# DUF3109 family protein and an antibody: questions at the interface

Target, a DUF3109 family protein from Flavobacteriia, possibly one domain of it: MLIELGDTIISSEIFTKKFVCDLNRCKGACCVLGDAGAPLTTAEAKKIQQNLAEIEPYMSEEGKMIVREKGVSYLDYENEPVTTLVNGKECAFVHFDSNQTALCAIESAYRDGKIDNLKPISCSLYPIRVRKYEQFTAVQFHEWDICSAAVECGVKCETPVYQFLKAPLIRAFGEEYFRALENIAPEIDKIK

Starting antibody (H: heavy chain, L: light chain, each numbered sequentially as shown): VH: QVQLQQSGAEVKKPGESLKISCKGSGYYFTFRFFGWVRQMPGKGLEWMGIISRGNSDTRYSPSFQGQVTISADKSISTAYMQWSSLKASDTAMYYCARLFPFSLDRPNDFSNLTITIWGQGTMVTVSS VL: DIQMTQSPSTLSASVGDRVTITCRASQSISKYLAWYQQKPGKAPKLLIYQASSLQSGVPSRFSGSESGTEFTLTISSLQPDDFATYYCQQNYTSSRTFGQGTKLEIK

In silico complex, binder last:
């Protein structure tokens, strides 16, 4: 079911699907197994470029090499800027910890106080996917079987994905928008 | 309760101008897509055109291109239709419509938008 | 332009009857067809969207189907509230053509 809120058209699944990210079980697989880089705004790409020297110590050697050669971003098949990939597979900003968990170098640099920009909003919002069209913005839930552990944890915790992703939703759309989501949520079972 | 409230009935003479309005109301609805439908007395429904409120992009039915102006207020959920010079043949009921996509199969060309809410209608009578 | 030919123009039926109303598109429109009901002096209301999906609050005796370019609205057992005029509308193109309407009258 689709719902209109502001400039967005929202899948009701963001209210009904349970989801809590569990890195101990998934090992950051969503950062590795995608078909394209993470979507970027122009401002995000610029900020990553400006902070690249402080991000590089957290990156893999392969990630550093490809970014030096091809830049921090490229245009995908729909002419949308996305993060650069290593060998057409993982994001160039992925690195692995001692437990083989995929982590974001941008986020790691941010957490250590080296930079002031967060990882891309598209990465922070996953599994909520936001797509701008000429007439509206779509807000949808992405079902991906590699995230089955997160779905199981969300069910046990009784946590809808929109609640799990409160902070990135506020970052993307503002506090007033998130309060509207909270007011819509109890109405979802009554809307058919 | 989501609804469209149209401006009141109009009695006009040929050659006069007219602007009628349609206001959407309802908690959590912004009414992005408005459309207009004409129904001449005793006749069927005729599609006139659509507007996206956020960017004022419009598409008219070929039969109505150049005959009316559809507009919308970017800041409030209100659409308008106006004539610069009314004709007796403009006598009709005019319905405002809210359009909505039930899927995202074709998001960019004003196709796949269905009328989900109808206004109460504005009767326009044009007579000498 | 896509033309929508609706038949019959007028249909007389009794309470409890099963009725069908047909709308034919001049070209393929996939599932992009809606059905509306209009009672005299009232605004239309949505019954069916995407050829066969029932709008919320519409009784289950209403159904829609498609075969090629032919679309059918079926009322399985007429009720007194169902006597009205019915319109199809294609939304495959932005021209959004309506059919001419079918008046369903009590016999």

The structures here are computed, and every change in binding is a model's prediction rather than something observed in an experiment.

## The middle of CDR-H3

Is the variant with leucine in place of H:Pro101 and phenylalanine in place of H:Leu104 affinity-enhancing, affinity-reducing or neutral toward the target? Both residues sit in CDR-H3. In the starting design, which is the first reference, H:Pro101 rests against the target's Ile9, while H:Leu104 lies against Leu2, Phe136 and Gln140.

It is predicted to be affinity-enhancing, and both changes pass into the reference. H:Leu101 keeps Ile9 and adds Phe136. H:Phe104 keeps all its old neighbors and adds Ile9 and Ala138. The likely reason is that larger hydrophobic side chains cover more of this greasy patch, though the trial can't say which change matters more.

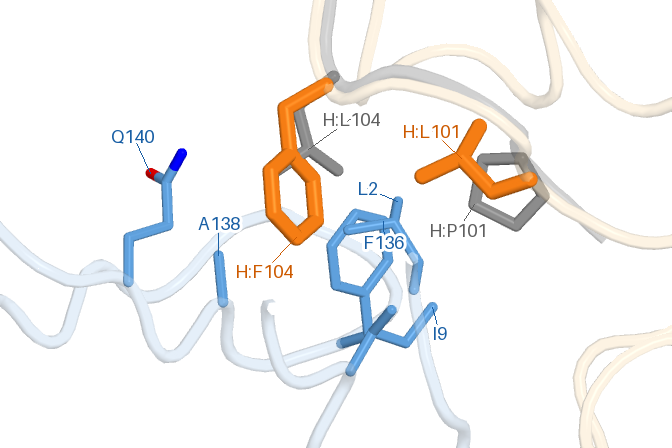
Leucine in place of H:Pro101 and phenylalanine in place of H:Leu104, old side chains gray and new ones orange, near the target's Leu2, Ile9, Phe136, Ala138 and Gln140 in blue. In every panel, a dashed line is a polar contact in that particular model; some don't hold up in repeat predictions, and the text doesn't count them.

## CDR-H1 and the later part of CDR-H3

Suppose someone swaps in isoleucine in place of H:Tyr28 and aspartate in place of H:Asn108. Would that be an upgrade for binding? H:Tyr28, in CDR-H1, has no lasting contact in the reference. H:Asn108, late in CDR-H3, touches the target's Tyr133 and Glu134, and its side chain hydrogen-bonds to the backbone of Glu134.

No, the model predicts a downgrade, so the reference is unchanged. H:Ile28 does gain a contact with the target's Ile184. H:Asp108 keeps Tyr133 but loses both its contact and its hydrogen bond with Glu134. A plausible reason is repulsion, since aspartate and Glu134 are both negative. The two changes came together, so the blame can't be assigned with certainty.

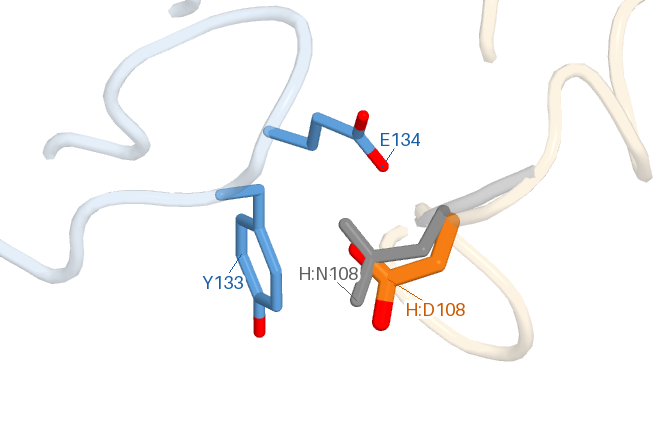
Aspartate in place of H:Asn108, near the target's Tyr133 and Glu134.

Should leucine in place of H:Phe33, threonine in place of H:Ser103 and proline in place of H:Phe110 be avoided as a set? H:Phe33, in CDR-H1, lies against the target's Gln135 and Phe136. H:Ser103, in CDR-H3, only grazes Leu2. H:Phe110, at the far end of the same loop, covers Gln135.

Yes, predicted binding drops by a large margin, and the reference stays. The model finds no placement of this variant that it trusts, so there are no new contacts to explain the result. Losing two aromatic rings at once may well contribute, but the trial doesn't separate the three changes.

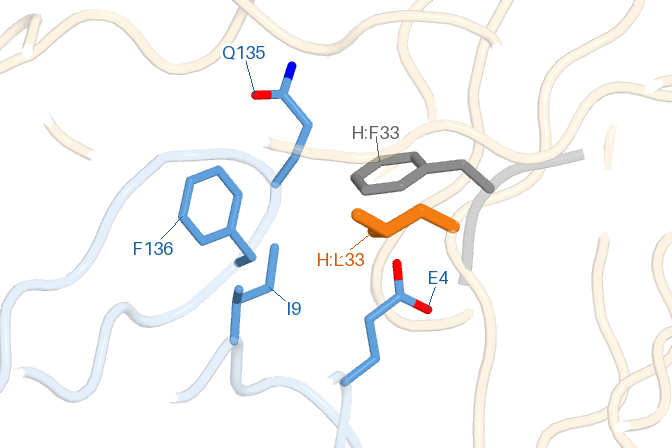
Leucine in place of H:Phe33, near the target's Glu4, Ile9, Gln135 and Phe136.

## CDR-H3 against the strands, CDR-H2 against Gln135

What happens to affinity for the target when threonine in place of H:Leu99 and histidine in place of H:Leu101 are introduced together? Both sit in CDR-H3. H:Leu99 makes only slight contact with the target's Glu4. H:Leu101 lies against Ile9 and Phe136.

Predicted affinity falls a long way, and the reference is kept. The direct contacts hardly explain it: H:Thr99 still grazes Glu4, and H:His101 still touches Ile9 and Phe136. Elsewhere, the backbone of H:Asp109 loses a hydrogen bond to Glu134. One possible reason is that histidine, being more polar than leucine, is less at home between two hydrophobic residues.

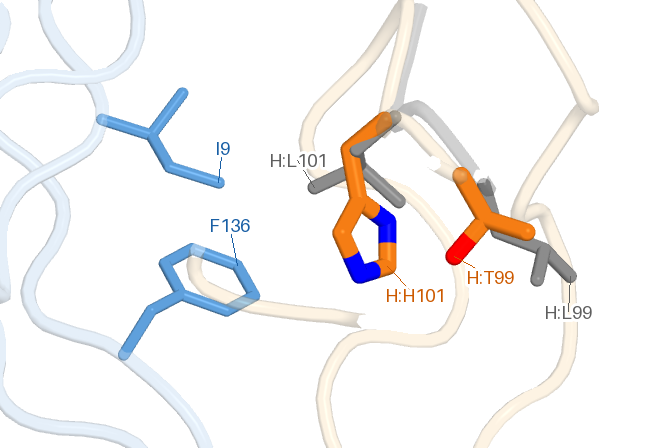
Histidine in place of H:Leu101 and threonine in place of H:Leu99, near the target's Ile9 and Phe136.

Does the variant with tyrosine in place of H:Ser52 and aspartate in place of H:Asn55 outperform the reference at binding? Both positions are in CDR-H2, and both meet the target's Gln135, H:Ser52 by contact and H:Asn55 through a hydrogen bond.

No, it is predicted to underperform badly, and the reference stands. The model offers no dependable position for the variant, so its contacts can't be read. The bulk of tyrosine and the negative charge added near Glu134 are both reasonable suspects, but neither is isolated.

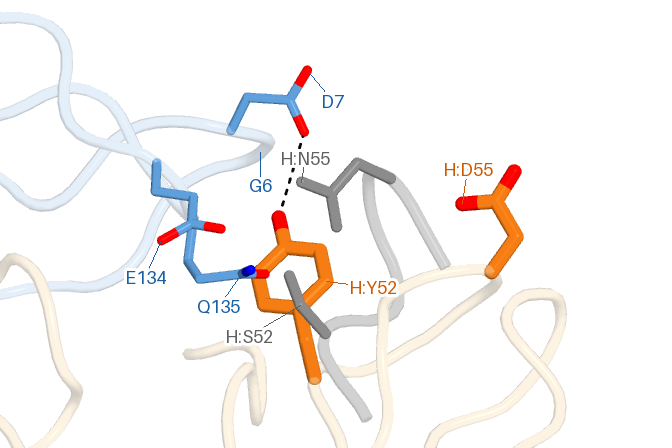
Tyrosine in place of H:Ser52 and aspartate in place of H:Asn55, near the target's Gly6, Asp7, Glu134 and Gln135.

Can you tell me, please, whether binding to the target gets worse or better with tyrosine in place of H:Arg106? This CDR-H3 residue has no steady contact with the target in the reference, although Tyr133, Gln135 and Phe136 are nearby.

Better, most likely, according to the prediction, and tyrosine joins the reference. H:Tyr106 now lies against Tyr133 and Phe136 and hydrogen-bonds to Gln135. Nearby, H:Leu101 also reaches Leu2, while H:Asn55 gives up its hydrogen bond to Gln135. With only one change made, the gain belongs to tyrosine, probably because it offers both an aromatic ring and a polar hydroxyl to a mixed surface.

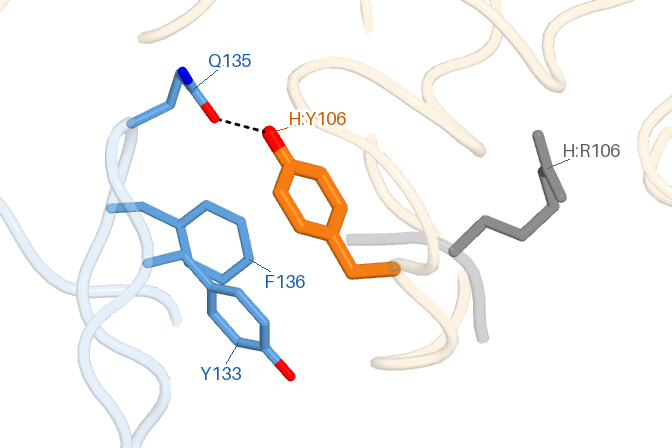
Tyrosine in place of H:Arg106, near the target's Tyr133, Gln135 and Phe136.

Is the variant with tyrosine in place of H:Asn55, glycine in place of H:Leu101 and isoleucine in place of H:Phe102 affinity-enhancing, affinity-reducing or neutral? In the reference, the side chain of H:Asn55 hydrogen-bonds to the backbone of the target's Glu134. H:Leu101 touches Leu2, Ile9 and Phe136, and H:Phe102 makes slight contact with Leu2.

The prediction is strongly affinity-reducing, and the reference is unchanged. Again the model can't place the variant with confidence, so its contacts say nothing reliable. Glycine has no side chain to fill the space between Leu2, Ile9 and Phe136, which probably hurts, but three changes are tangled together here.

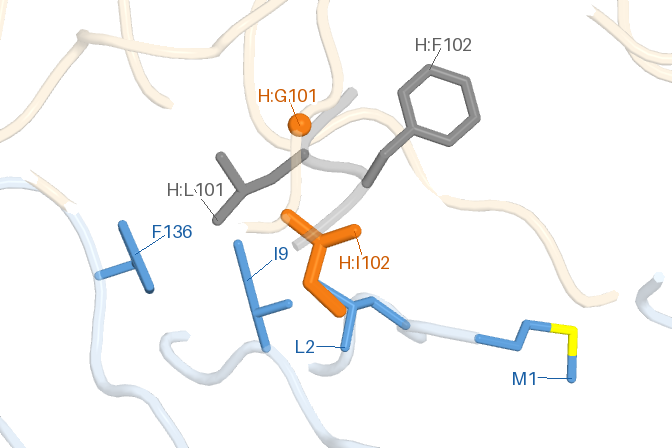
Isoleucine in place of H:Phe102 and glycine in place of H:Leu101, with the variant laid onto the earlier design's pose, near the target's Met1, Leu2, Ile9 and Phe136.

## Where all three heavy-chain loops meet the target

Suppose someone swaps in leucine in place of H:Arg32, arginine in place of H:Gly54 and tyrosine in place of H:Phe100. Would that be an upgrade? H:Arg32, in CDR-H1, is busy: it forms a salt bridge with the target's Asp7, touches Glu4, and hydrogen-bonds through its side chain to the backbone of Gly6 and Gln135. H:Gly54, in CDR-H2, only brushes Asp7. H:Phe100, in CDR-H3, lies against Leu2.

Yes, a predicted upgrade, and all three changes enter the reference. H:Leu32 gives up the salt bridge but touches Glu4, Asp7 and Ile9, and its backbone hydrogen-bonds to Glu4. H:Arg54 contacts Asp7, Gln135 and Phe136, and its side chain hydrogen-bonds to Thr137 and to the backbone of Tyr133 and Phe136. H:Tyr100 keeps Leu2 and adds a hydrogen bond to its backbone. The new polar contacts may outweigh those lost with H:Arg32, but the credit remains shared.

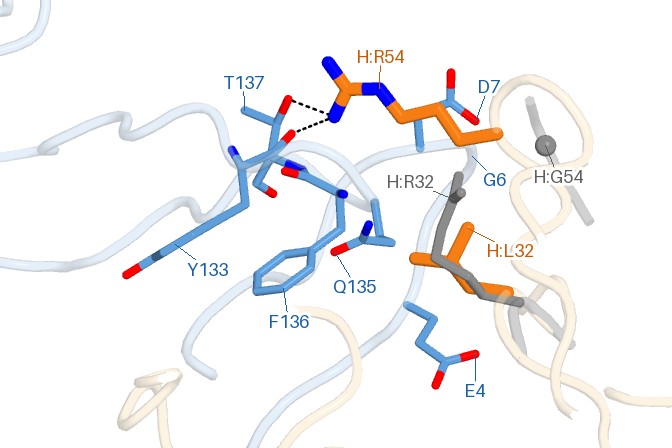
Leucine in place of H:Arg32 and arginine in place of H:Gly54, near the target's Glu4, Gly6, Asp7, Tyr133, Gln135, Phe136 and Thr137.

Should alanine in place of H:Ser52, proline in place of H:Leu101 and arginine in place of H:Tyr106 be avoided together? H:Ser52 touches the target's Gln135 and hydrogen-bonds to its backbone. H:Leu101 touches Leu2, Ile9 and Phe136. H:Tyr106 lies against Tyr133 and Phe136 and hydrogen-bonds to Gln135.

Yes, predicted binding drops sharply, and the reference remains. H:Ala52 loses the hydrogen bond, H:Pro101 keeps only Ile9, and H:Arg106 loses Phe136. A new salt bridge between H:Arg53 and Asp7 doesn't make up for this in the prediction. The shrinking hydrophobic contact around Leu2 and Phe136 is a likely cause, though not an isolated one.

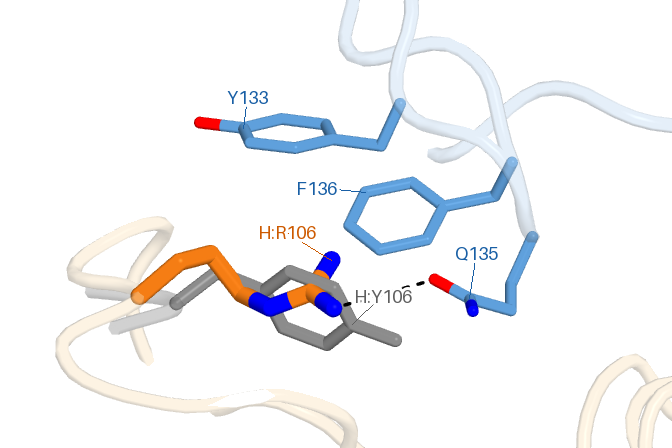
Arginine in place of H:Tyr106, near the target's Tyr133, Gln135 and Phe136.

What happens to affinity when leucine in place of H:Arg54 and glutamate in place of H:Arg98 are introduced? H:Arg54 has the contacts and hydrogen bonds just described, from Asp7 to Thr137. H:Arg98, in CDR-H3, forms a salt bridge with the target's Glu4.

Predicted affinity falls, and the reference is kept. H:Leu54 touches only Asp7 and makes none of arginine's hydrogen bonds. H:Glu98 puts a negative charge close to the negative Glu4, so attraction probably turns into repulsion. Either change could be responsible.

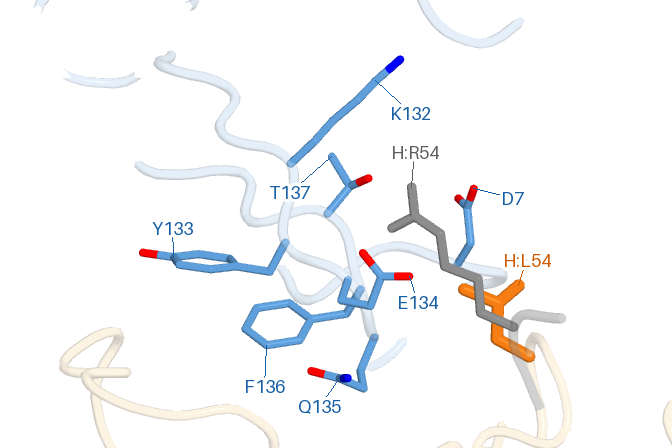
Leucine in place of H:Arg54, near the target's Asp7, Lys132, Tyr133, Glu134, Gln135, Phe136 and Thr137.

## The hydrophobic patch and its polar rim

Does the variant with phenylalanine in place of H:Leu101 outperform the reference? The leucine touches the target's Leu2, Ile9 and Phe136, and this is the only change.

No, it is predicted to underperform by a wide margin, and the reference stays. H:Phe101 keeps Ile9 and Phe136 but loses Leu2. More strikingly, H:Tyr106 loses its contacts with Tyr133 and Phe136 and its hydrogen bond to Gln135. The larger ring probably doesn't fit without disturbing its neighbors.

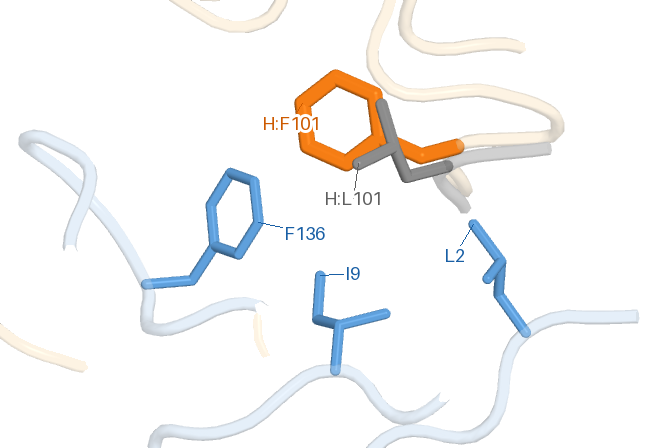
Phenylalanine in place of H:Leu101, near the target's Leu2, Ile9 and Phe136.

Can you tell me, please, whether binding gets worse or better with alanine in place of H:Phe104? The phenylalanine spans the target's Leu2, Ile9, Phe136, Ala138 and Gln140, and again nothing else changes.

Worse, most likely, and by a large predicted margin, so the reference holds. H:Ala104 makes only faint contact with Leu2, Tyr133 and Gln140. Alanine is probably just too small to cover the patch.

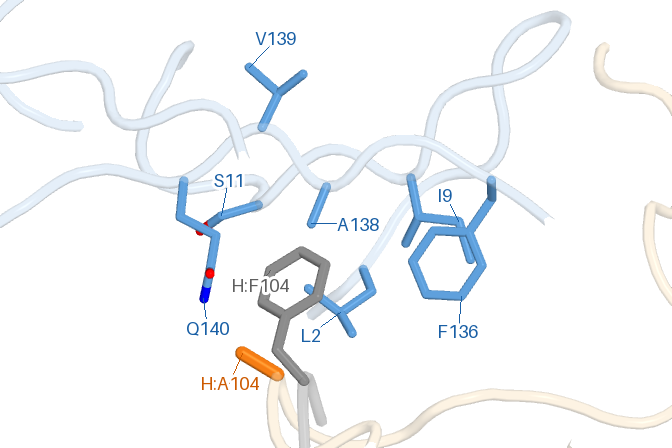
Alanine in place of H:Phe104, near the target's Leu2, Ile9, Ser11, Phe136, Ala138, Val139 and Gln140.

Is the variant with glutamine in place of H:Ser52, leucine in place of H:Phe104 and serine in place of H:Asp109 affinity-enhancing, affinity-reducing or neutral? H:Ser52 and H:Asp109 both touch and hydrogen-bond to the target's Gln135, the former at its backbone. H:Phe104 covers the same five residues as before.

It is predicted to be affinity-reducing, and the reference is unchanged. H:Gln52 keeps the serine's contacts. H:Leu104 loses Ile9, and H:Ser109 shifts from Gln135 to Glu134. H:Tyr106 also loses Tyr133 and its hydrogen bond to Gln135. Leucine's smaller hydrophobic surface may be part of the reason, but the trial doesn't single it out.

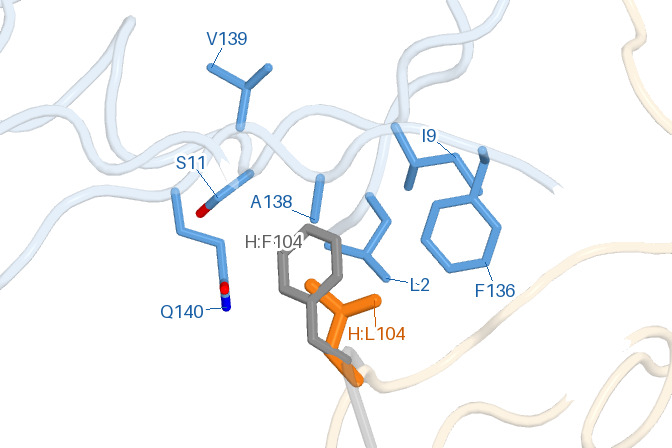
Leucine in place of H:Phe104, near the target's Leu2, Ile9, Ser11, Phe136, Ala138, Val139 and Gln140.

Suppose someone swaps in aspartate in place of H:Arg54 and threonine in place of H:Phe110. Would that be an upgrade? H:Arg54 still touches Asp7, Gln135 and Phe136 and hydrogen-bonds to Thr137 and to the backbone of Tyr133 and Phe136. H:Phe110 lies against Gln135.

No, a predicted downgrade, and the reference stays. H:Asp54 has no lasting contact, while H:Thr110 still touches Gln135. H:Arg53 gains a salt bridge with Asp7, but H:Tyr106 again loses Tyr133 and its hydrogen bond to Gln135. Aspartate is shorter than arginine and carries the same charge as nearby Asp7, which is a likely handicap.

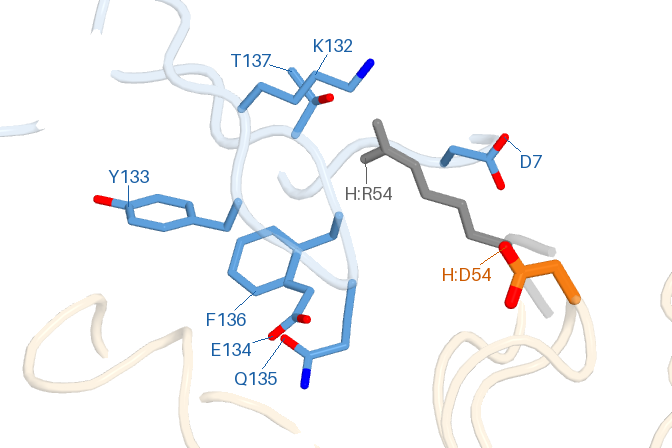
Aspartate in place of H:Arg54, near the target's Asp7, Lys132, Tyr133, Glu134, Gln135, Phe136 and Thr137.

The overall best is therefore the reference as it stands, with H:Leu32, H:Arg54, H:Tyr100, H:Leu101, H:Phe104 and H:Tyr106. It is predicted to bind far better than the starting design, and the model is moderately confident in its interface.

Final design: VH: QVQLQQSGAEVKKPGESLKISCKGSGYYFTFLFFGWVRQMPGKGLEWMGIISRRNSDTRYSPSFQGQVTISADKSISTAYMQWSSLKASDTAMYYCARLYLFSFDYPNDFSNLTITIWGQGTMVTVSS VL: DIQMTQSPSTLSASVGDRVTITCRASQSISKYLAWYQQKPGKAPKLLIYQASSLQSGVPSRFSGSESGTEFTLTISSLQPDDFATYYCQQNYTSSRTFGQGTKLEIK

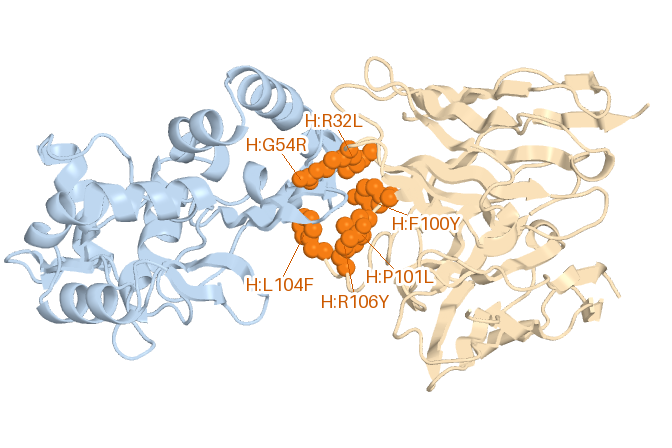
The whole final complex, with the target in pale blue, the antibody in pale orange, and the side chains that differ from the start shown as orange spheres.

## What this target wants from a binder

The predictions favor a heavy chain that fills a hydrophobic patch and satisfies its polar rim; no L: residue appears among the modelled contacts.

At the patch formed by Leu2, Ile9 and Phe136, they favor leucine at H:101 and phenylalanine at H:104. Size matters in both directions: phenylalanine is too much at H:101 and alanine too little at H:104, each shown by a single change. Proline, glycine and histidine at H:101, and leucine at H:104, appear only in weaker combinations.

At H:106, tyrosine is favored over arginine for meeting Tyr133, Gln135 and Phe136. At H:54, a long, positive, hydrogen-bonding arginine looks best, since leucine and aspartate both came with losses, though always alongside another change. H:Leu32 and H:Tyr100 arrived with that arginine, so their own worth is less certain.

Keeping H:Arg98 opposite Glu4, H:Ser52 beside Gln135, and the aromatic rings at H:33 and H:110 also seems prudent, though no trial tests any of them alone. Finally, the predictions advise caution with new negative charge near Glu4, Asp7 and Glu134. It isn't a strict ban: the final design keeps H:Asp57 close to Glu134, where it also hydrogen-bonds to Gln135.